# Swapping side chains in a minibinder against a bacterial cyclase

The target is a bacterial adenylate/guanylate cyclase domain-containing protein.

Target sequence: MSVRGLAAPGGAGRETTGAGAIAFTDIVGFTELTELHGDDAALALVDRQTSLTREVLPPASRIVKEIGDGLLLWFDDPVDALCTALTVQEHLAESALGDELPLWVRIGVHWGAPKRRGDDLIGHDVNLASRVTGLAGPGEVLCTGAVVDALGGAAAVAGVRIEFVGATYVKGLAAPVPVHAVTRSSTP

Starting binder: MDEEEVKRIVEKAAELHQEFLYAFFLFDLDPERLKELYEEFLELKEELSKVEESDDGKFMEQLAFLAYRMERDSSFLKSIIDLVEKRKKEKKKR

All structures and effects here are predictions from a model, not measurements, and real binding may differ.

## E61I and I80A

Swapping the binder's E61 and I80 together lowers computed binding. In helix 3, E61 lies against the target's F164 and shares a backbone hydrogen bond with A167. Isoleucine touches G166 and A167 but keeps neither interaction, while A80 loses a faint contact with the target's L97. Either swap could be responsible, and the starting design remains the running best.

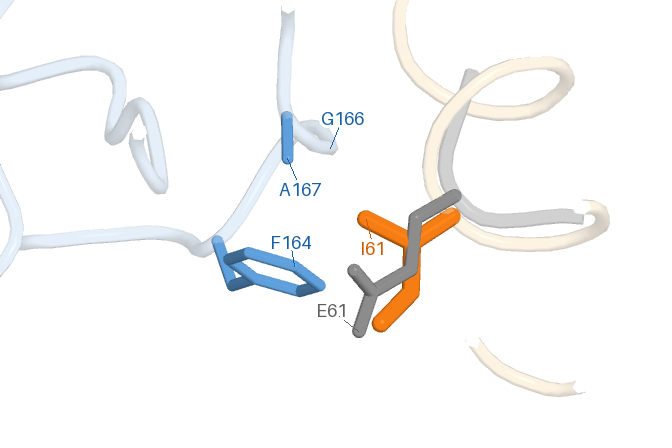
E61I near the target's F164, G166 and A167, with the old side chain gray, the new one orange and target residues blue. The close-ups each come from a single predicted structure, whose polar contacts are dashed; only those that persist from model to model count as bonds in the text.

## F76L

With F76L alone, computed binding goes down. The helix 3 phenylalanine rests against the target's W104 and P138, whereas leucine only grazes P138. A broad, flat ring probably bridges these nonpolar residues better, so F76 stays.

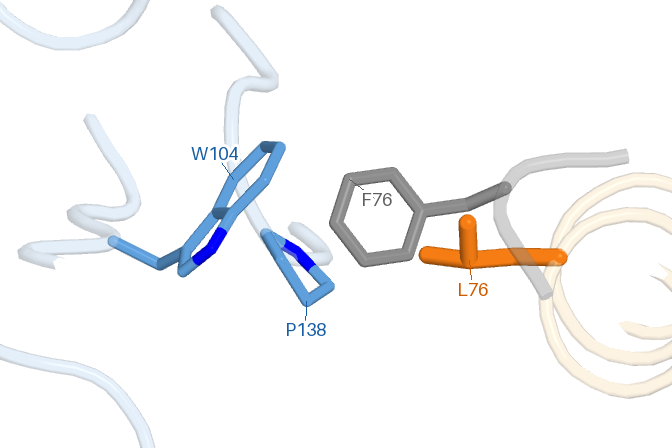
F76L with the target's W104 and P138.

## F25M and R69N

This mutant brings a large drop in computed binding. In helix 1, methionine keeps F25's contact with the target's E32 and trades L36 for G29 and L33. In helix 3, R69 forms a salt bridge with the target's E140 and a hydrogen bond to the backbone of L135. Short, neutral asparagine makes neither. That is a likely cause, though the pairing leaves it unproven, and both swaps are discarded.

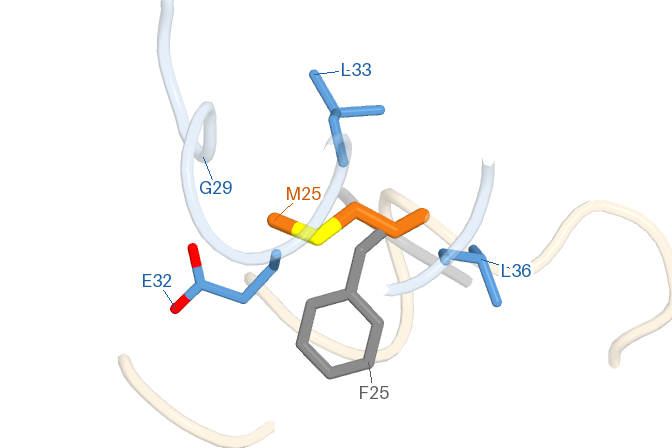
F25M among the target's G29, E32, L33 and L36.

## F65N

F65N sends computed binding down sharply, and the model can no longer place the binder reliably. F65, in helix 3, nestles among the target's L135, V165, G166, T168 and V179, with a backbone hydrogen bond to V165. A small polar amide presumably cannot fill this largely hydrophobic site. The phenylalanine is kept.

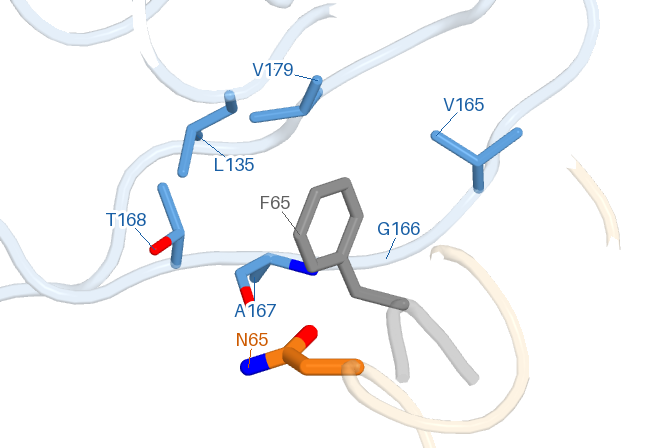
F65N beside the target's L135, V165, G166, A167, T168 and V179.

## E15D and E61D

Computed binding goes up with E15D and E61D. Both shorten an acidic side chain without changing its charge. Position 15, in helix 1, has no lasting target contact either way, and D61 preserves the contact with the target's F164 and the backbone bond to A167.

Elsewhere, the binder's E3, K7 and V10 now meet the target's Y169, while its R87 loses a hydrogen bond. The swapped residues' own contacts do not explain the gain, and neither can be credited alone. This mutant becomes the running best.

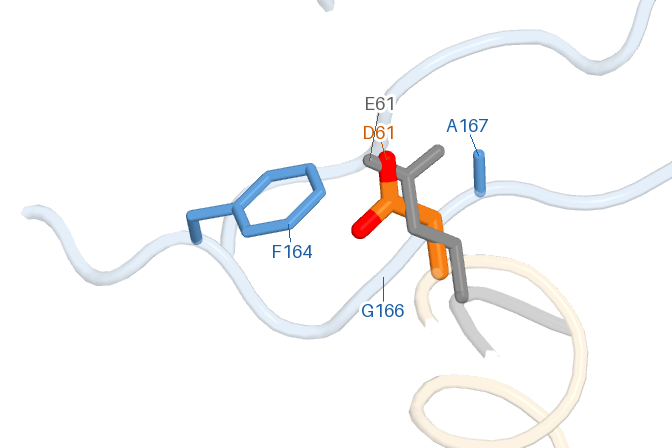
E61D with the target's F164, G166 and A167.

## H17F

Adding H17F raises computed binding. The helix 1 histidine hydrogen-bonds to the backbone of the target's A136. Phenylalanine gives that up and settles against V28 and P138, suggesting that covering nonpolar surface is worth more here than the polar bond.

The neighbors adjust too: the binder's Q18 gains a hydrogen bond to the target's E32 and its L21 reaches W104, while E3, K7 and V10 leave Y169. The running best now carries E15D, H17F and E61D.

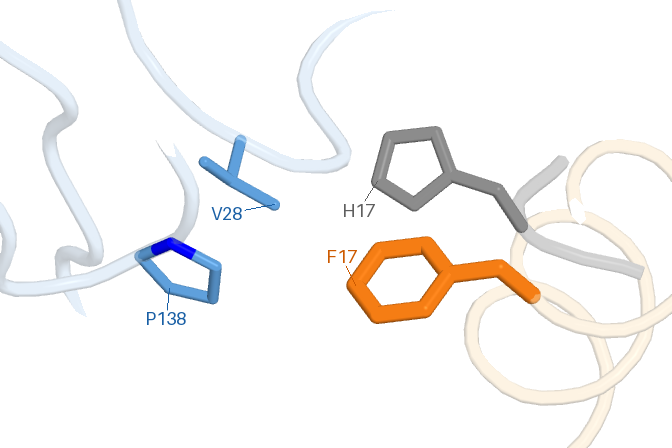
H17F by the target's V28 and P138, with the old binder laid onto the new pose.

## V6I and R72Q

These swaps leave computed binding about level. Position 6, in helix 1, makes no consistent target contact with either residue. In helix 3, glutamine still lies against the target's E140 but cannot form R72's salt bridge. That bridge appears dispensable, perhaps because the binder's R69 also pairs with E140. Neither swap is carried forward.

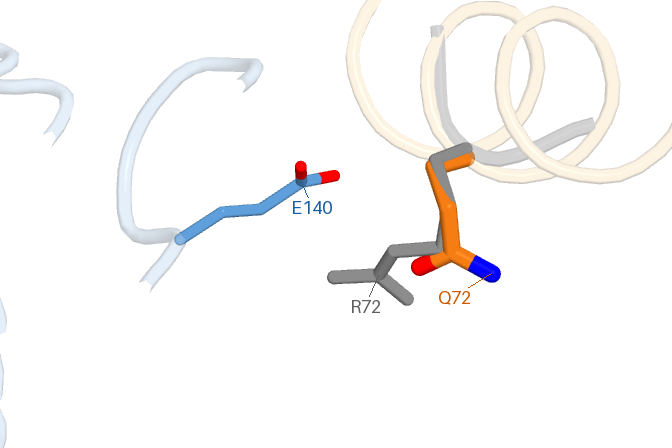
R72Q next to the target's E140.

## F24L and L26S

Computed binding hardly moves with F24L and L26S, both in helix 1. Leucine keeps F24's contact with the target's W104 but loses P102, and serine only brushes the target's L36, which L26 leans on. These positions seem to tolerate trimming, but the running best is unchanged.

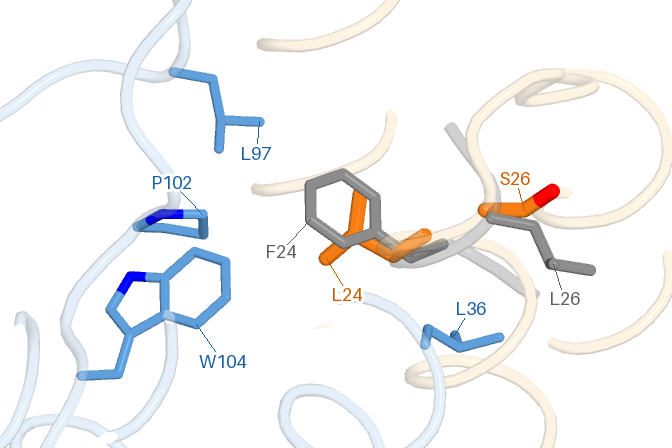
F24L and L26S with the target's L36, L97, P102 and W104.

## F20V and Y68F

Together, F20V and Y68F take computed binding down. Neither residue at position 20, in helix 1, holds a contact with the target. In helix 3, F68 meets the target's L142, V165 and A181 just as tyrosine does. The contacts do not account for the decline, which could involve the missing hydroxyl or the binder's internal packing. The pair is dropped.

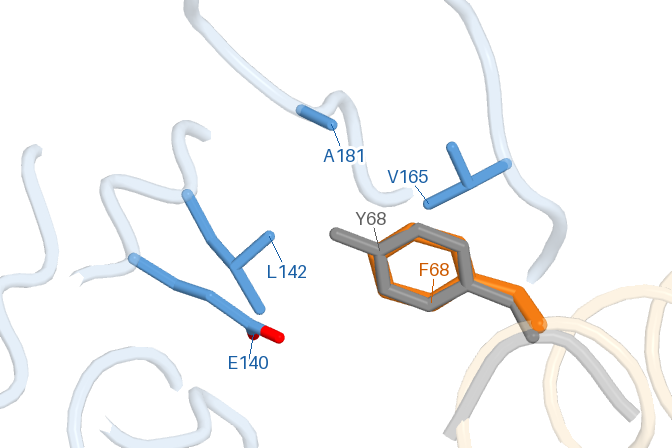
Y68F among the target's E140, L142, V165 and A181.

## K12R

K12R makes little difference to computed binding. It exchanges one positive side chain for another at a helix 1 position that does not engage the target, so little change is chemically reasonable. Lysine stays.

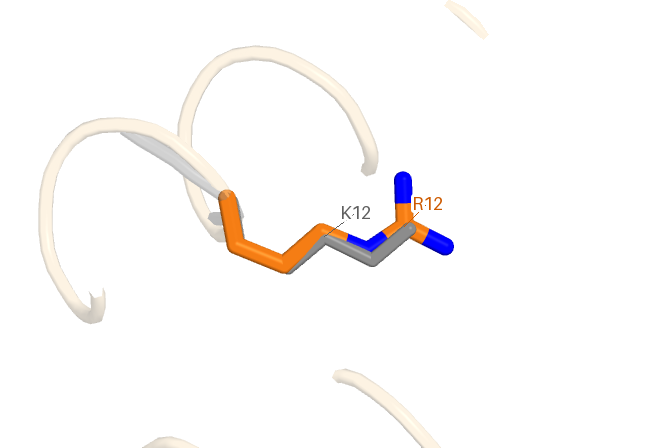
K12R, with no target residue close enough to draw.

## Y22W and F76Y

Computed binding falls steeply for this mutant. In helix 1, tryptophan keeps Y22's contacts with the target's E32 and L36 and adds E35. Y76 still meets the target's W104 and P138. However, the binder's F65 loses its backbone bond to the target's V165, and its Y68 leaves L142. The added bulk may push helix 3 out of place, though either swap could do so. Neither is kept.

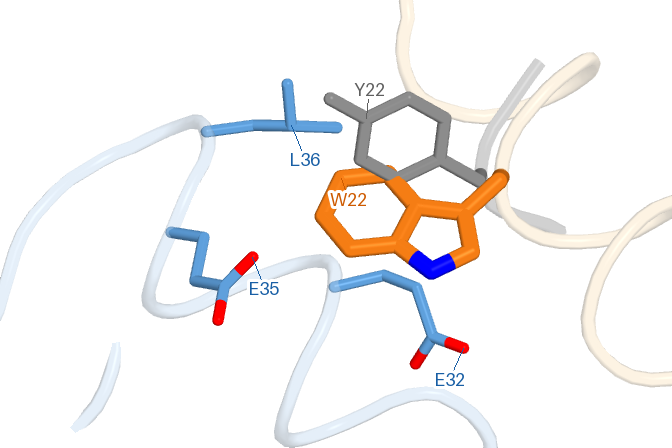
Y22W against the target's E32, E35 and L36.

## F25N

On its own, F25N lowers computed binding. In the running best, F25 spans the target's G29, L33, P102 and W104, and its backbone hydrogen-bonds to H37. Asparagine retains only L33 and the backbone bond. The loss probably reflects nonpolar surface left uncovered, and F25 remains.

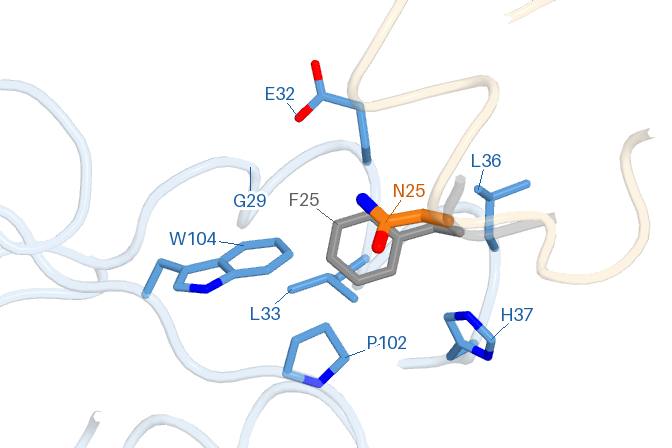
F25N with the target's G29, E32, L33, L36, H37, P102 and W104.

## L21K and F24V

A large fall in computed binding follows these helix 1 swaps. L21 sits against the target's W104, whereas lysine loses that contact and brings a positive charge near the target's R106. V24 keeps W104 but not P102. Since the F24L mutant loses P102 at little cost, charge repulsion is the likelier cause, though valine may contribute. The running best stands.

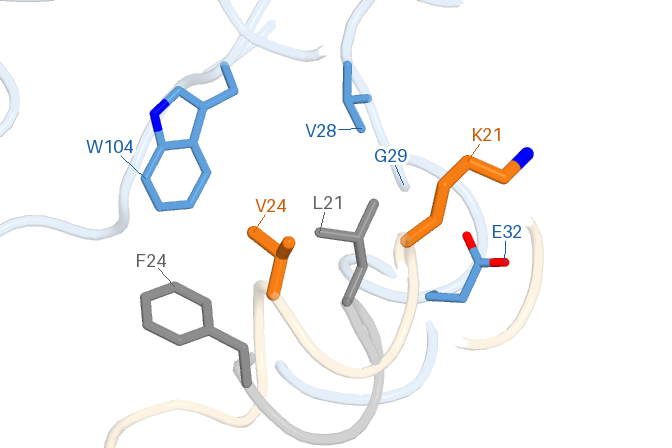
L21K and F24V near the target's V28, G29, E32 and W104, with the old binder laid onto the new pose.

## R69L and F76Y

Pairing R69L with F76Y drives computed binding far down. Leucine cannot make R69's salt bridge to the target's E140 or its hydrogen bond to the L135 backbone. Y76 keeps the target's W104 and P138 and even adds a hydrogen bond to W104. The result echoes the R69N mutant, but F76Y also appears in another steep fall, so the blame cannot be divided. Both are set aside.

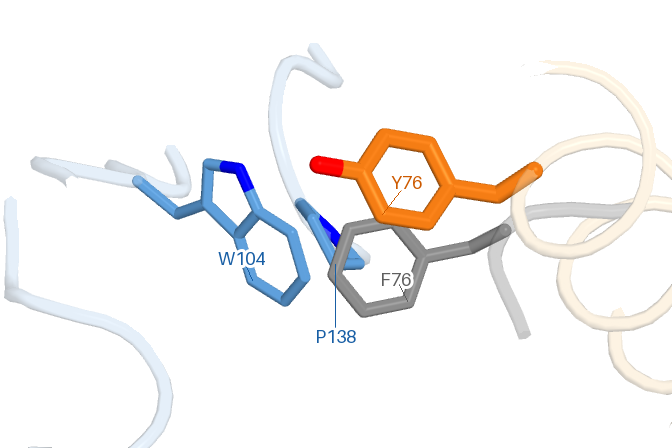
F76Y beside the target's W104 and P138.

## F25M and F65N

With F25M and F65N, computed binding goes down heavily. M25 shifts from the target's P102 and W104 toward E32 and L36. N65 merely skims the target's V165 and G166, and the backbone bonds at binder positions 61 and 65 both disappear. F65N is very damaging alone in the starting design, so it probably dominates here. The mutant is discarded.

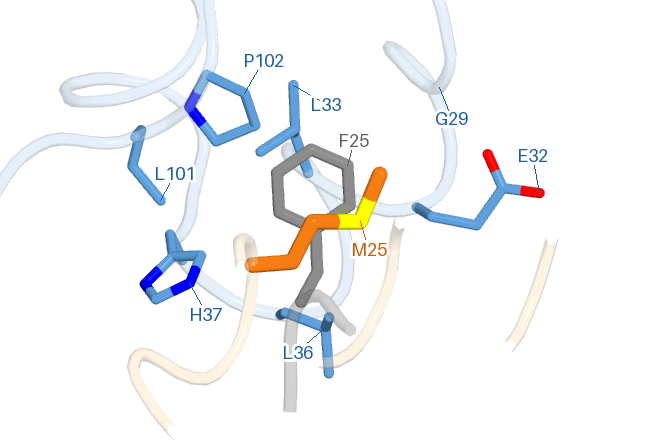
F25M with the target's G29, E32, L33, L36, H37, L101 and P102.

## F76L in the new background

Applied to the running best, F76L again lowers computed binding. This time leucine reaches both of the target's W104 and P138, but the binder's I80 loses W104 and its R87 loses a hydrogen bond to the G98 backbone. The larger ring may help seat this end of helix 3, and it is retained.

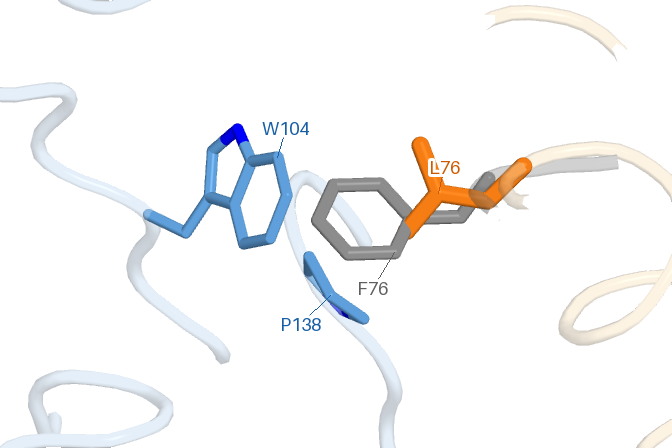
F76L near the target's W104 and P138.

## F25Y

F25Y leaves computed binding essentially unchanged. Tyrosine keeps the target's L33 and the backbone bond to H37, exchanging G29, P102 and W104 for E32, L36, H37 and L101. Unlike asparagine, it offers a large ring, which seems to matter more than its exact partners. The swap is not adopted.

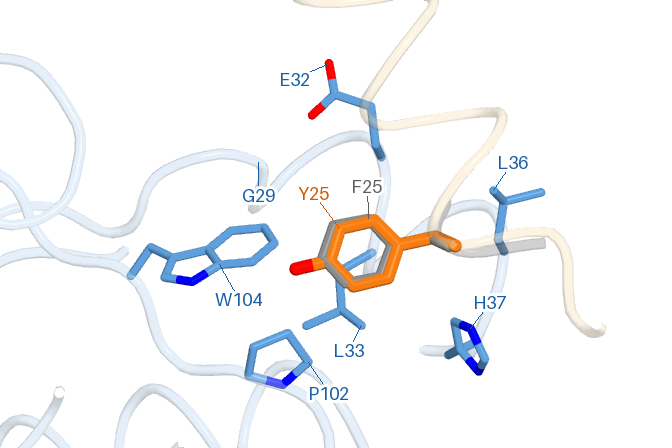
F25Y among the target's G29, E32, L33, L36, H37, P102 and W104.

## What this target wants

The best design overall carries E15D, H17F and E61D. Its computed binding is far above that of the start, and its interface is predicted with confidence.

Final binder: MDEEEVKRIVEKAADLFQEFLYAFFLFDLDPERLKELYEEFLELKEELSKVEESDDGKFMDQLAFLAYRMERDSSFLKSIIDLVEKRKKEKKKR

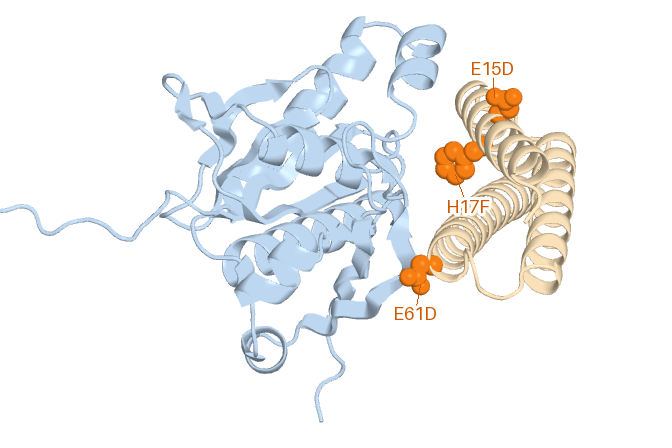
The final complex, with the target pale blue, the binder pale orange and the side chains that differ from the start as orange spheres.

In binder helix 3, the predictions favor phenylalanine at 65, against the target's L135 and V179, and at 76, against W104 and P138. Less certainly, because the evidence comes from paired swaps, they favor aspartate at 61, tyrosine at 68 and arginine at 69 facing the target's E140.

In helix 1, they favor phenylalanine at 17 over the target's V28 and P138, phenylalanine or tyrosine at 25, and probably a hydrophobic residue at 21 beside W104. Binder positions 6, 12, 24, 26 and 72 appear more forgiving.

The predictions argue against small polar residues at 25 or 65, leucine at 76 and, tentatively, a positive charge at 21 near the target's R106. Enlarging the rings at 22 and 76 together also fares poorly: an extra contact does not guarantee better computed binding.